# Shaping a nanobody against a RelE/StbE toxin

Target sequence: MSQATEIYSREFDSVFLKLPPRIRELVEAKIRDLGSHLADFPHRRLKGRSEYRLRAGDYRIIYEFDRARNILYLIAIGHRREVYR

Starting nanobody sequence: EVQLQASGGGLVQAGGSLRLSCAASGRTSSIYAAAWFRQAPGKEREFVTAINWDNGITSYTDSVKGRFTISRDNAKNTVYLEMNSLKPEDTAVYYCATSGFWPGRGGTRDEFYDYWGQGTQVTVSS

Here is the predicted structure of the unmutated complex.
Amino acid sequence: MSQATEIYSREFDSVFLKLPPRIRELVEAKIRDLGSHLADFPHRRLKGRSEYRLRAGDYRIIYEFDRARNILYLIAIGHRREVYR
Amino acid sequence: EVQLQASGGGLVQAGGSLRLSCAASGRTSSIYAAAWFRQAPGKEREFVTAINWDNGITSYTDSVKGRFTISRDNAKNTVYLEMNSLKPEDTAVYYCATSGFWPGRGGTRDEFYDYWGQGTQVTVSS
């Protein structure tokens, strides 16, 4: 199984690129793991939405994917406690 | 919908220079990435370079590093490719493309780009 190709939205990058280096490394590792078995990953869909979520420590990554083309769309990322402010 | 018009190609001797332009029109606010690809006769279309529309981060295929420079002009919605020290191996039709996503390390695949120009011919004579 080949590694999925990751593509990044403007919204995702606006947060991700400002994260501390160690947090960026954690997020990258989680995304890479997800992309290494995209078809078999236990995807968790957001309630009432088409997107999925992936947890990376205190952060939540919002994504979509195209299984047939092996593409992972990085839509947004945020600190999970800020989601409920 | 984004419309792209590439121009600036031509015939040049090895060692020469050319500057390509790609003008974008339509829904240009959706552009997050712009790229140049090229296709030589009998070969598959290949990635040359890309630029992030917002922060200007660039990437280049190894064979053009140090010789080609991608840039953009926000006021004109235009992306450029400055080609220096041209080699016969650079002969190809050059295409510009844009996307609403920044494709990171995977940006070398043409399927990640949503809109394409018609291309402009670059011919480098030995």
């Amino acid at each position: 199984m080949s590694q999925a190709t990751e593509i990044y939205s403007r919204e995702f990058d606006s947060v991700f690129l400002k994260l501390p280096p160690r947090i960026r490394e954690l997020v990258e590792a989680k995304i890479r793991d997800l992309g290494s078995h995209l078809a078999d990953f236990p995807h968790r869909r957001l309630k009432g939405r088409s997107e999925y979520r992936l947890r990376a420590g205190d952060y939540r990554i919002i994504y979509e994917f195209d299984r047939a083309r092996n593409i992972l769309y990085l839509i947004a990322i945020g600190h999970r406690r800020e989601v409920y402010r | 919908e984004v419309q792209l018009q590439a121009s600036g190609g031509g015939l040049v001797q090895a060692g020469g220079s050319l500057r390509l332009s790609c003008a974008a029109s339509g829904r240009t606010s959706s552009i997050y990435a712009a790229a140049w690809f090229r296709q030589a006769p009998g070969k598959e279309r290949e990635f040359v370079t890309a630029i992030n529309w917002d922060n200007g981060i660039t990437s280049y295929t190894d064979s053009v590093k140090g010789r080609f420079t991608i840039s953009r002009d926000n006021a004109k919605n235009t992306v450029y490719l400055e080609m220096n020290s041209l080699k016969p191996e650079d002969t190809a039709v050059y295409y510009c493309a844009t996307s609403g996503f920044w494709p990171g390390r995977g940006g070398t695949r043409d399927e990640f780009y949503d809109y394409w120009g018609q291309g402009t011919q670059v011919t480098v004579s030995s």

The target is a RelE/StbE-family mRNA interferase toxin from Verrucomicrobiota. The site spans a strand from Thr5 to Tyr8, Ser9 in the following loop, and the helical residues Arg10 and Asp13. Alongside lie Arg69, in another loop, and a strand carrying Ile71, Tyr73 and Ile75.

The nanobody, numbered sequentially along its chain, starts with CDR1 and CDR2 at the helix and CDR3 across the strands. Every structure and binding outcome here is computed, not measured. Each round makes substitutions in the template, the best design so far.

## Round 1

Changing Phe112 to Tyr in CDR3 leaves predicted affinity about the same. Phenylalanine rests against the target's Thr5, Ile7 and Ile71. Tyrosine adds a hydrogen bond to Thr5 but loses Ile7, apparently an even trade. The template keeps Phe112.

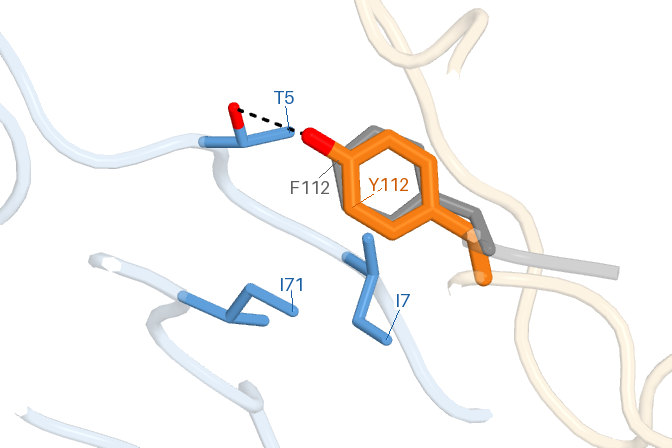
Phe112 to Tyr beside the target's Thr5, Ile7 and Ile71, with the old side chain gray, the new one orange and target residues blue. Dashes in these pictures mark polar contacts in a single prediction; the text counts only contacts that most of the models share.

## Round 2

Tyr32 to Arg in CDR1, together with Phe112 to Tyr, makes predicted binding far weaker. The variant has no reliable pose, so its contacts cannot be read. In the template, Tyr32 lies against the target's Ser9, Arg10 and Asp13 and hydrogen-bonds to Asp13. Since Tyr112 alone was neutral, losing Tyr32 is the likely cause.

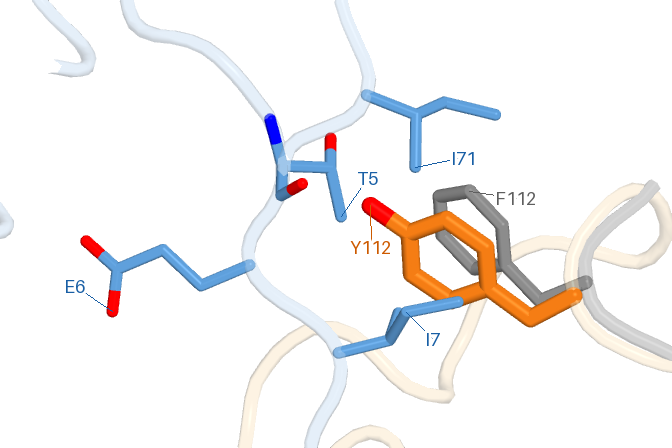
Phe112 to Tyr near the target's Thr5, Glu6, Ile7 and Ile71, with the variant laid onto the earlier pose.

## Round 3

With Glu111 to Asp in CDR3, predicted affinity increases. Glutamate only grazes the target's Arg69 and Ile71. Aspartate settles against Arg69, making a salt bridge and a backbone hydrogen bond. The charge is unchanged, so the shorter side chain probably places it better, even though the binder's Arg109 now sits near the like-charged Arg69. Asp111 joins the template.

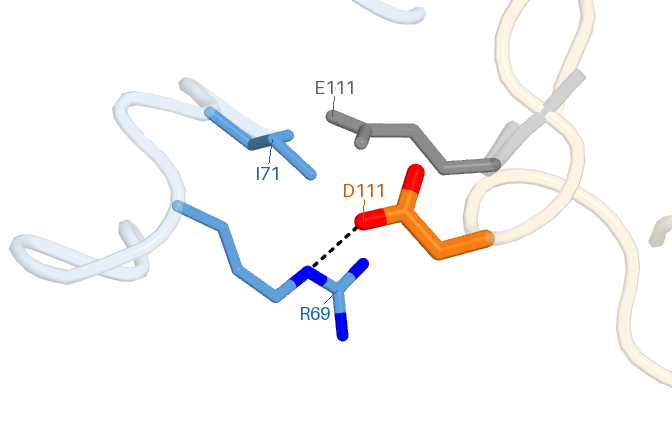
Glu111 to Asp beside the target's Arg69 and Ile71.

## Round 4

Phe101 to Leu in CDR3 is predicted to weaken binding. The ring covers a largely hydrophobic patch formed by the target's Ile7, Tyr8, Ser9, Tyr73 and Ile75. Leucine no longer reaches Tyr8 or Ile75. The binder's Trp102 picks up packing against Tyr8, but this seems too little to compensate, and Phe101 stays.

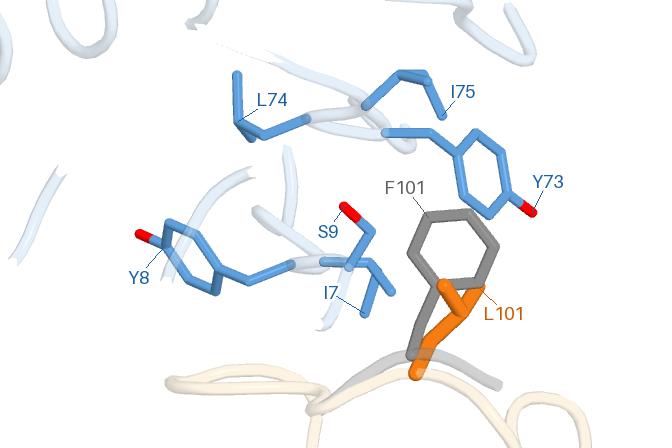
Phe101 to Leu over the target's Ile7, Tyr8, Ser9, Tyr73 and Ile75.

## Round 5

Ser29 to Asp in CDR1 performs much like the template in silico. Both residues hydrogen-bond to the target's Arg10 through the backbone, and the new negative charge finds no salt bridge. Ser29 is kept.

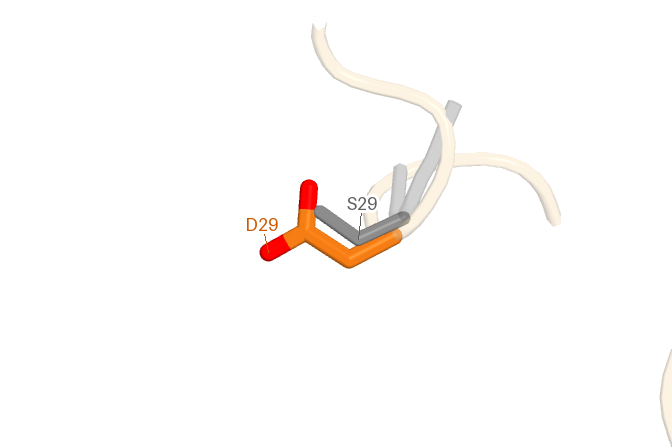
Ser29 to Asp, with no target residue close enough to be drawn.

## Round 6

Asp111 to Asn gives a poorer predicted binder. The backbone hydrogen bond to the target's Arg69 survives, but the salt bridge and packing go. The binder's Arg109 also moves away from Arg69 and Ile71. Asparagine is nearly the same shape as aspartate, which points to the charge as the missing ingredient. Asp111 stays.

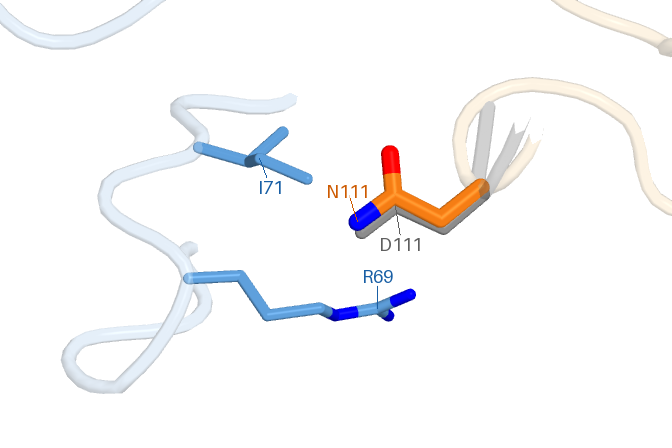
Asp111 to Asn beside the target's Arg69 and Ile71.

## Round 7

Predicted affinity decreases sharply when Ser29 to Tyr is paired with Asp54 to Phe in CDR2. No dependable pose emerges. Asp54 forms a salt bridge with the target's Arg10 that phenylalanine cannot make, a plausible cause, though neither substitution is tested alone. Both are dropped.

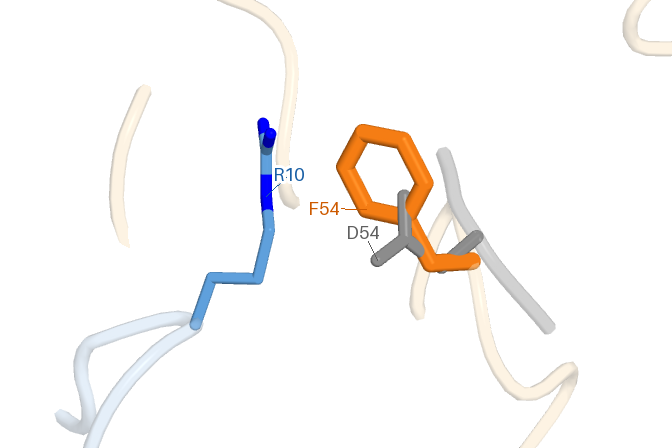
Asp54 to Phe beside the target's Arg10.

## Round 8

Gly100 to Arg and Gly104 to Arg, both in CDR3, together outperform the template in silico. Gly100 only brushes the target's Ser9 and Arg10, and Arg100 remains similarly marginal. Arg104 packs against the target's Tyr8, which glycine hardly reached. That makes position 104 the more visible change, but the credit cannot be divided. Both arginines are carried forward.

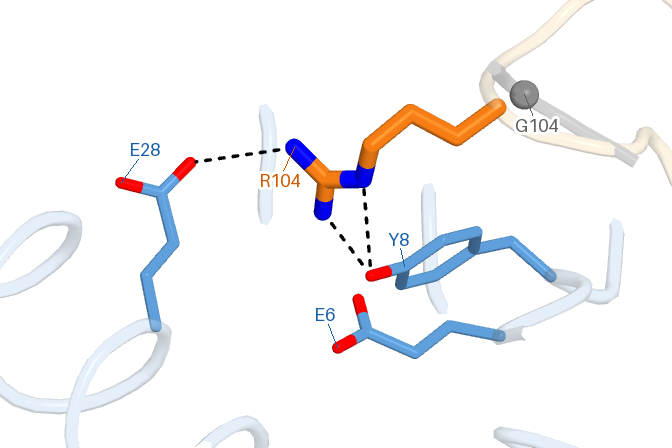
Gly104 to Arg near the target's Glu6, Tyr8 and Glu28.

## Round 9

Combining Phe101 to Trp with Phe112 to Val is predicted to strengthen binding. Tryptophan meets the same target residues as phenylalanine, from Ile7 across to Ile75, and its larger ring may cover them more fully. Valine keeps Ile7 but gives up Thr5 and Ile71, while the binder's Arg109 gains packing against Thr5. Either substitution could drive the gain, and both enter the template.

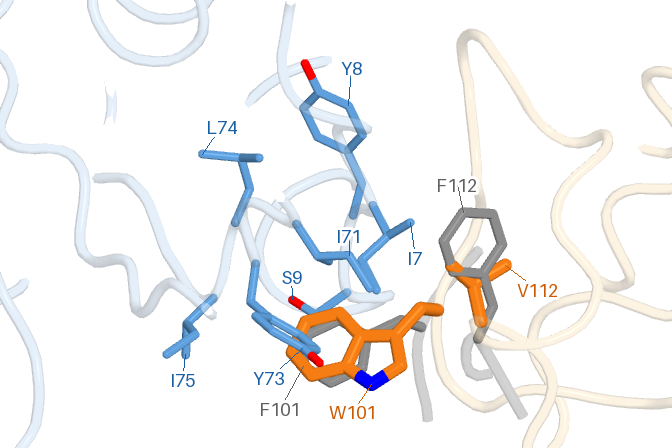
Phe101 to Trp and Phe112 to Val, with the target's Ile7, Tyr8, Ser9, Ile71, Tyr73 and Ile75.

## Round 10

After Asp111 to Trp, predicted binding is much weaker. The ring lies against the target's Thr5, Arg69 and Ile71, but the salt bridge and backbone hydrogen bond to Arg69 disappear. The binder's Arg109 also loses its hold on Thr5 and the Arg69 backbone. Bulk here appears to disrupt a polar network that packing cannot replace, so Asp111 remains.

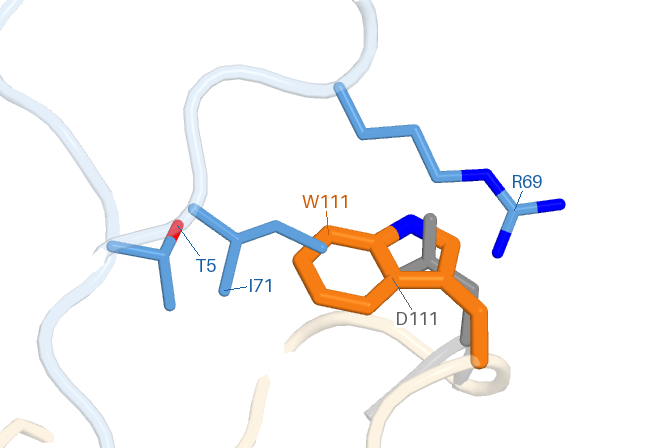
Asp111 to Trp among the target's Thr5, Arg69 and Ile71.

## Round 11

Arg109 to Gln in CDR3 underperforms in silico. Arginine hydrogen-bonds to the target's Thr5 and the backbone of Arg69, and packs against Thr5 and Ile71. The shorter glutamine only skims these residues. Relief from the like charge of Arg69, plus a new backbone hydrogen bond between the binder's Arg104 and the target's Glu6, apparently fails to cover the loss. Arg109 is retained.

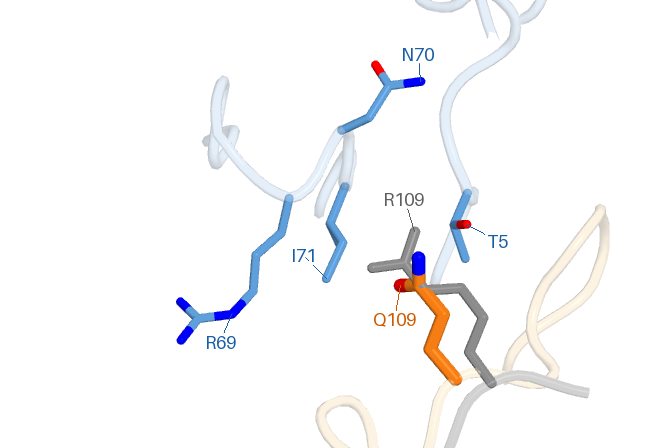
Arg109 to Gln near the target's Thr5, Arg69, Asn70 and Ile71.

## Round 12

Tyr32 to Leu with Arg104 to Lys yields a far poorer predicted binder. In the current template, both original residues engage the target's Asp13, Tyr32 by a hydrogen bond and Arg104 by a salt bridge. Leucine keeps only Ser9 and Arg10. Lysine stays on Tyr8 and gains packing and a backbone hydrogen bond with Glu6. Neither holds Asp13, which may explain the drop, and the pair is discarded.

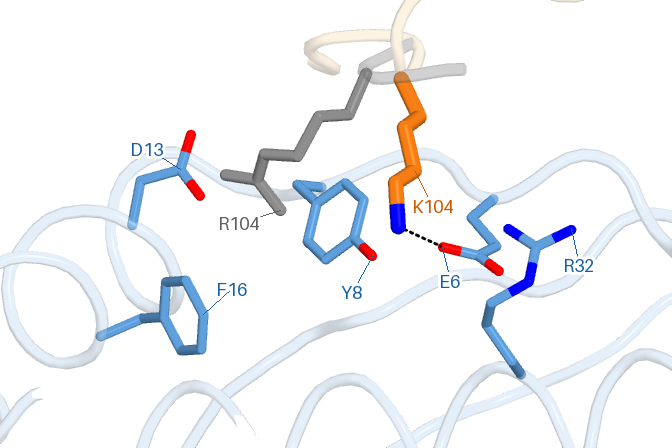
Arg104 to Lys near the target's Glu6, Tyr8 and Asp13.

## Round 13

Ser29 to Trp makes no appreciable difference to predicted binding. The backbone hydrogen bond to the target's Arg10 persists and the ring adds no contact. As with aspartate, the side chain seems to matter little. The template keeps serine.

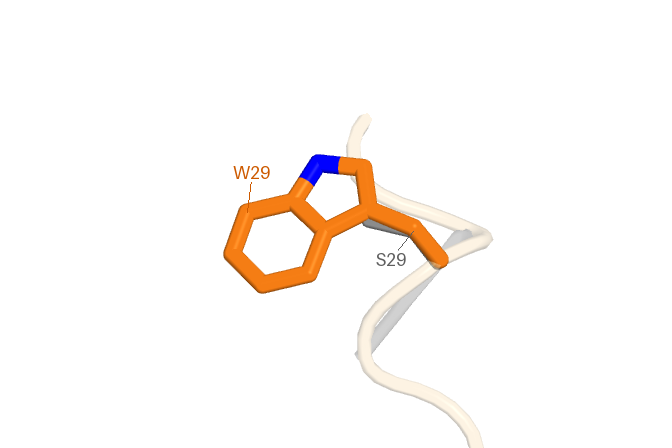
Ser29 to Trp, with no target residue near enough to appear.

## Round 14

With Tyr32 to Trp and Arg104 to Ile, predicted affinity decreases steeply. The complex cannot be modelled with confidence, so any explanation is tentative. Tryptophan lacks the tyrosine hydroxyl and isoleucine has no charge, so both links to the target's Asp13 may again be lost. Neither substitution is kept.

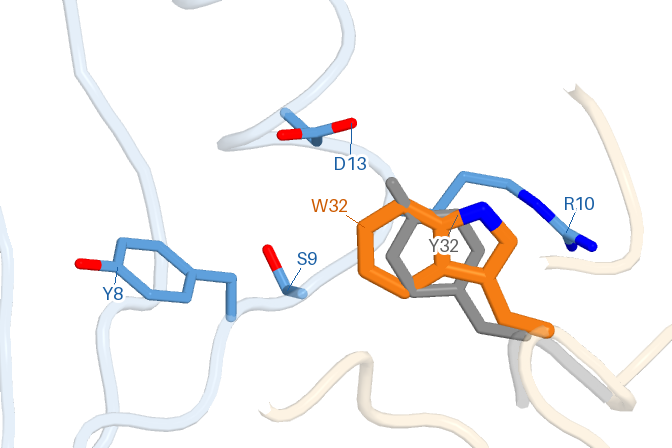
Tyr32 to Trp beside the target's Tyr8, Ser9, Arg10 and Asp13.

## Round 15

Tyr32 to Arg alongside Asp111 to Tyr is predicted to weaken binding greatly. The binder's new Arg32 keeps the old packing, forms a salt bridge with the target's Asp13 and hydrogen-bonds to the backbone of Tyr8 and Ser9. However, it also brings positive charge close to Arg10.

Tyr111 contacts only the target's Ile71, and the binder's Arg109 loses Thr5 and the Arg69 backbone, as it did with Trp111. Both substitutions may contribute, and the template is unchanged.

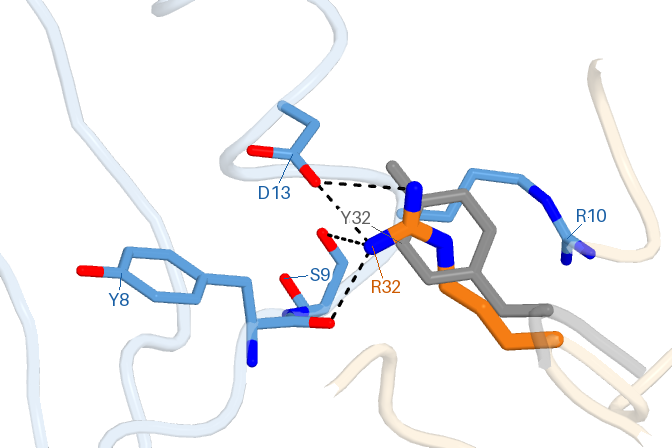
Tyr32 to Arg beside the target's Tyr8, Ser9, Arg10 and Asp13.

## Round 16

Asn55 to Ser in CDR2, combined with Arg109 to Tyr, gives weaker predicted binding. Asn55 has only a glancing contact with the target's Leu17, and serine has no stable one. Tyr109 still rests on Thr5 but loses Ile71 and the hydrogen bonds to Thr5 and Arg69. Given the Gln109 result, losing arginine is the likelier cause. Both are set aside.

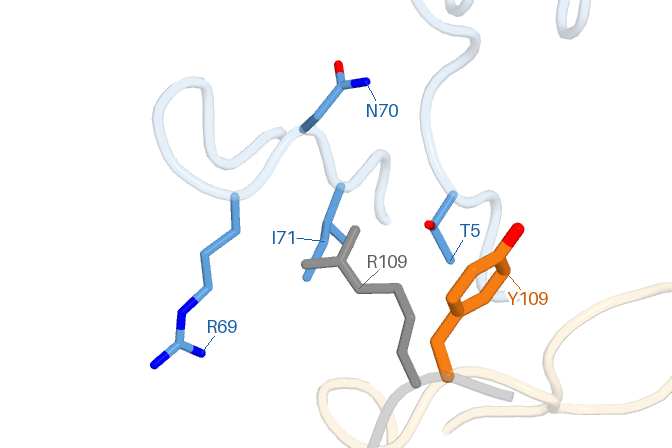
Arg109 to Tyr near the target's Thr5, Arg69, Asn70 and Ile71.

## Round 17

Trp101 to Ala underperforms by a wide margin in silico. Alanine reaches only the target's Ile7, losing Tyr8, Ser9, Tyr73 and Ile75. Together with the leucine result, this suggests that the patch needs broad coverage. Trp101 stays.

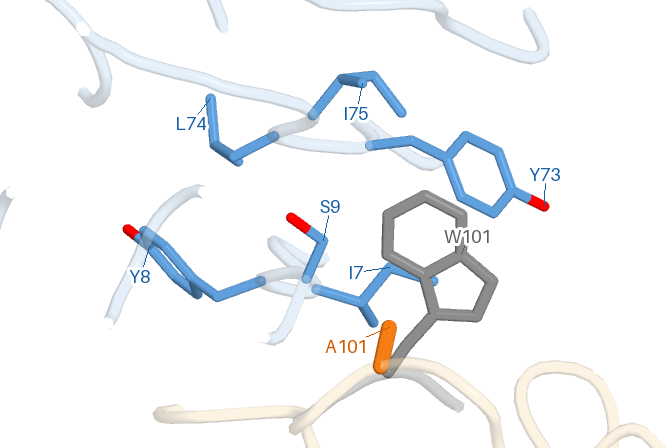
Trp101 to Ala over the target's Ile7, Tyr8, Ser9, Tyr73 and Ile75.

## The best design

The round 9 design is the best overall, with a confidently modelled interface and far stronger predicted binding than the start. Its substitutions all lie in CDR3: Gly100 to Arg, Phe101 to Trp, Gly104 to Arg, Glu111 to Asp and Phe112 to Val.

Final sequence: EVQLQASGGGLVQAGGSLRLSCAASGRTSSIYAAAWFRQAPGKEREFVTAINWDNGITSYTDSVKGRFTISRDNAKNTVYLEMNSLKPEDTAVYYCATSRWWPRRGGTRDDVYDYWGQGTQVTVSS

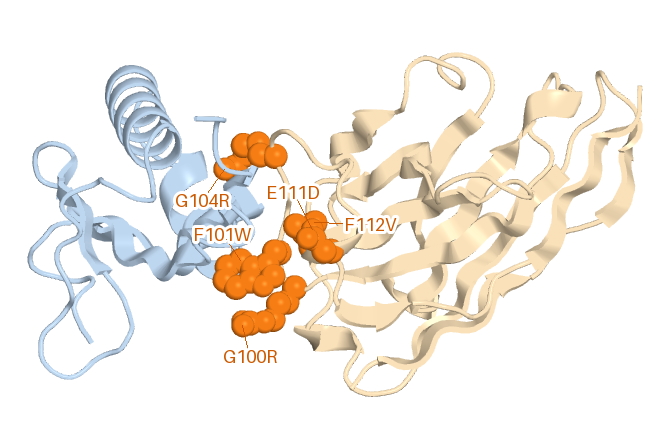
The final complex, with the target pale blue, the nanobody pale orange and side chains that differ from the start as orange spheres.

## What this target wants

The predictions favor a large aromatic at binder position 101, spread over the target's patch around Ile7, Tyr73 and Ile75. Beside it, the binder's Trp102 pairs backbone to backbone with the target's Tyr8, and Arg105 forms a salt bridge with Glu6, though neither was varied.

Near the target's Arg69, they favor a short acidic residue at binder position 111 and an arginine at 109 that reaches Thr5 and Ile71. At the helix, they favor the binder's Tyr32 and Arg104 on the target's Asp13, and Asp54 on Arg10. That evidence is less direct, because these positions only changed alongside another. Position 29 appears tolerant, and 112 accommodates phenylalanine, tyrosine or, alongside Trp101, valine.

The predictions argue against shrinking residue 101, making 111 neutral or bulky, replacing Arg109, and leaving the target's Asp13 or Arg10 without a polar partner.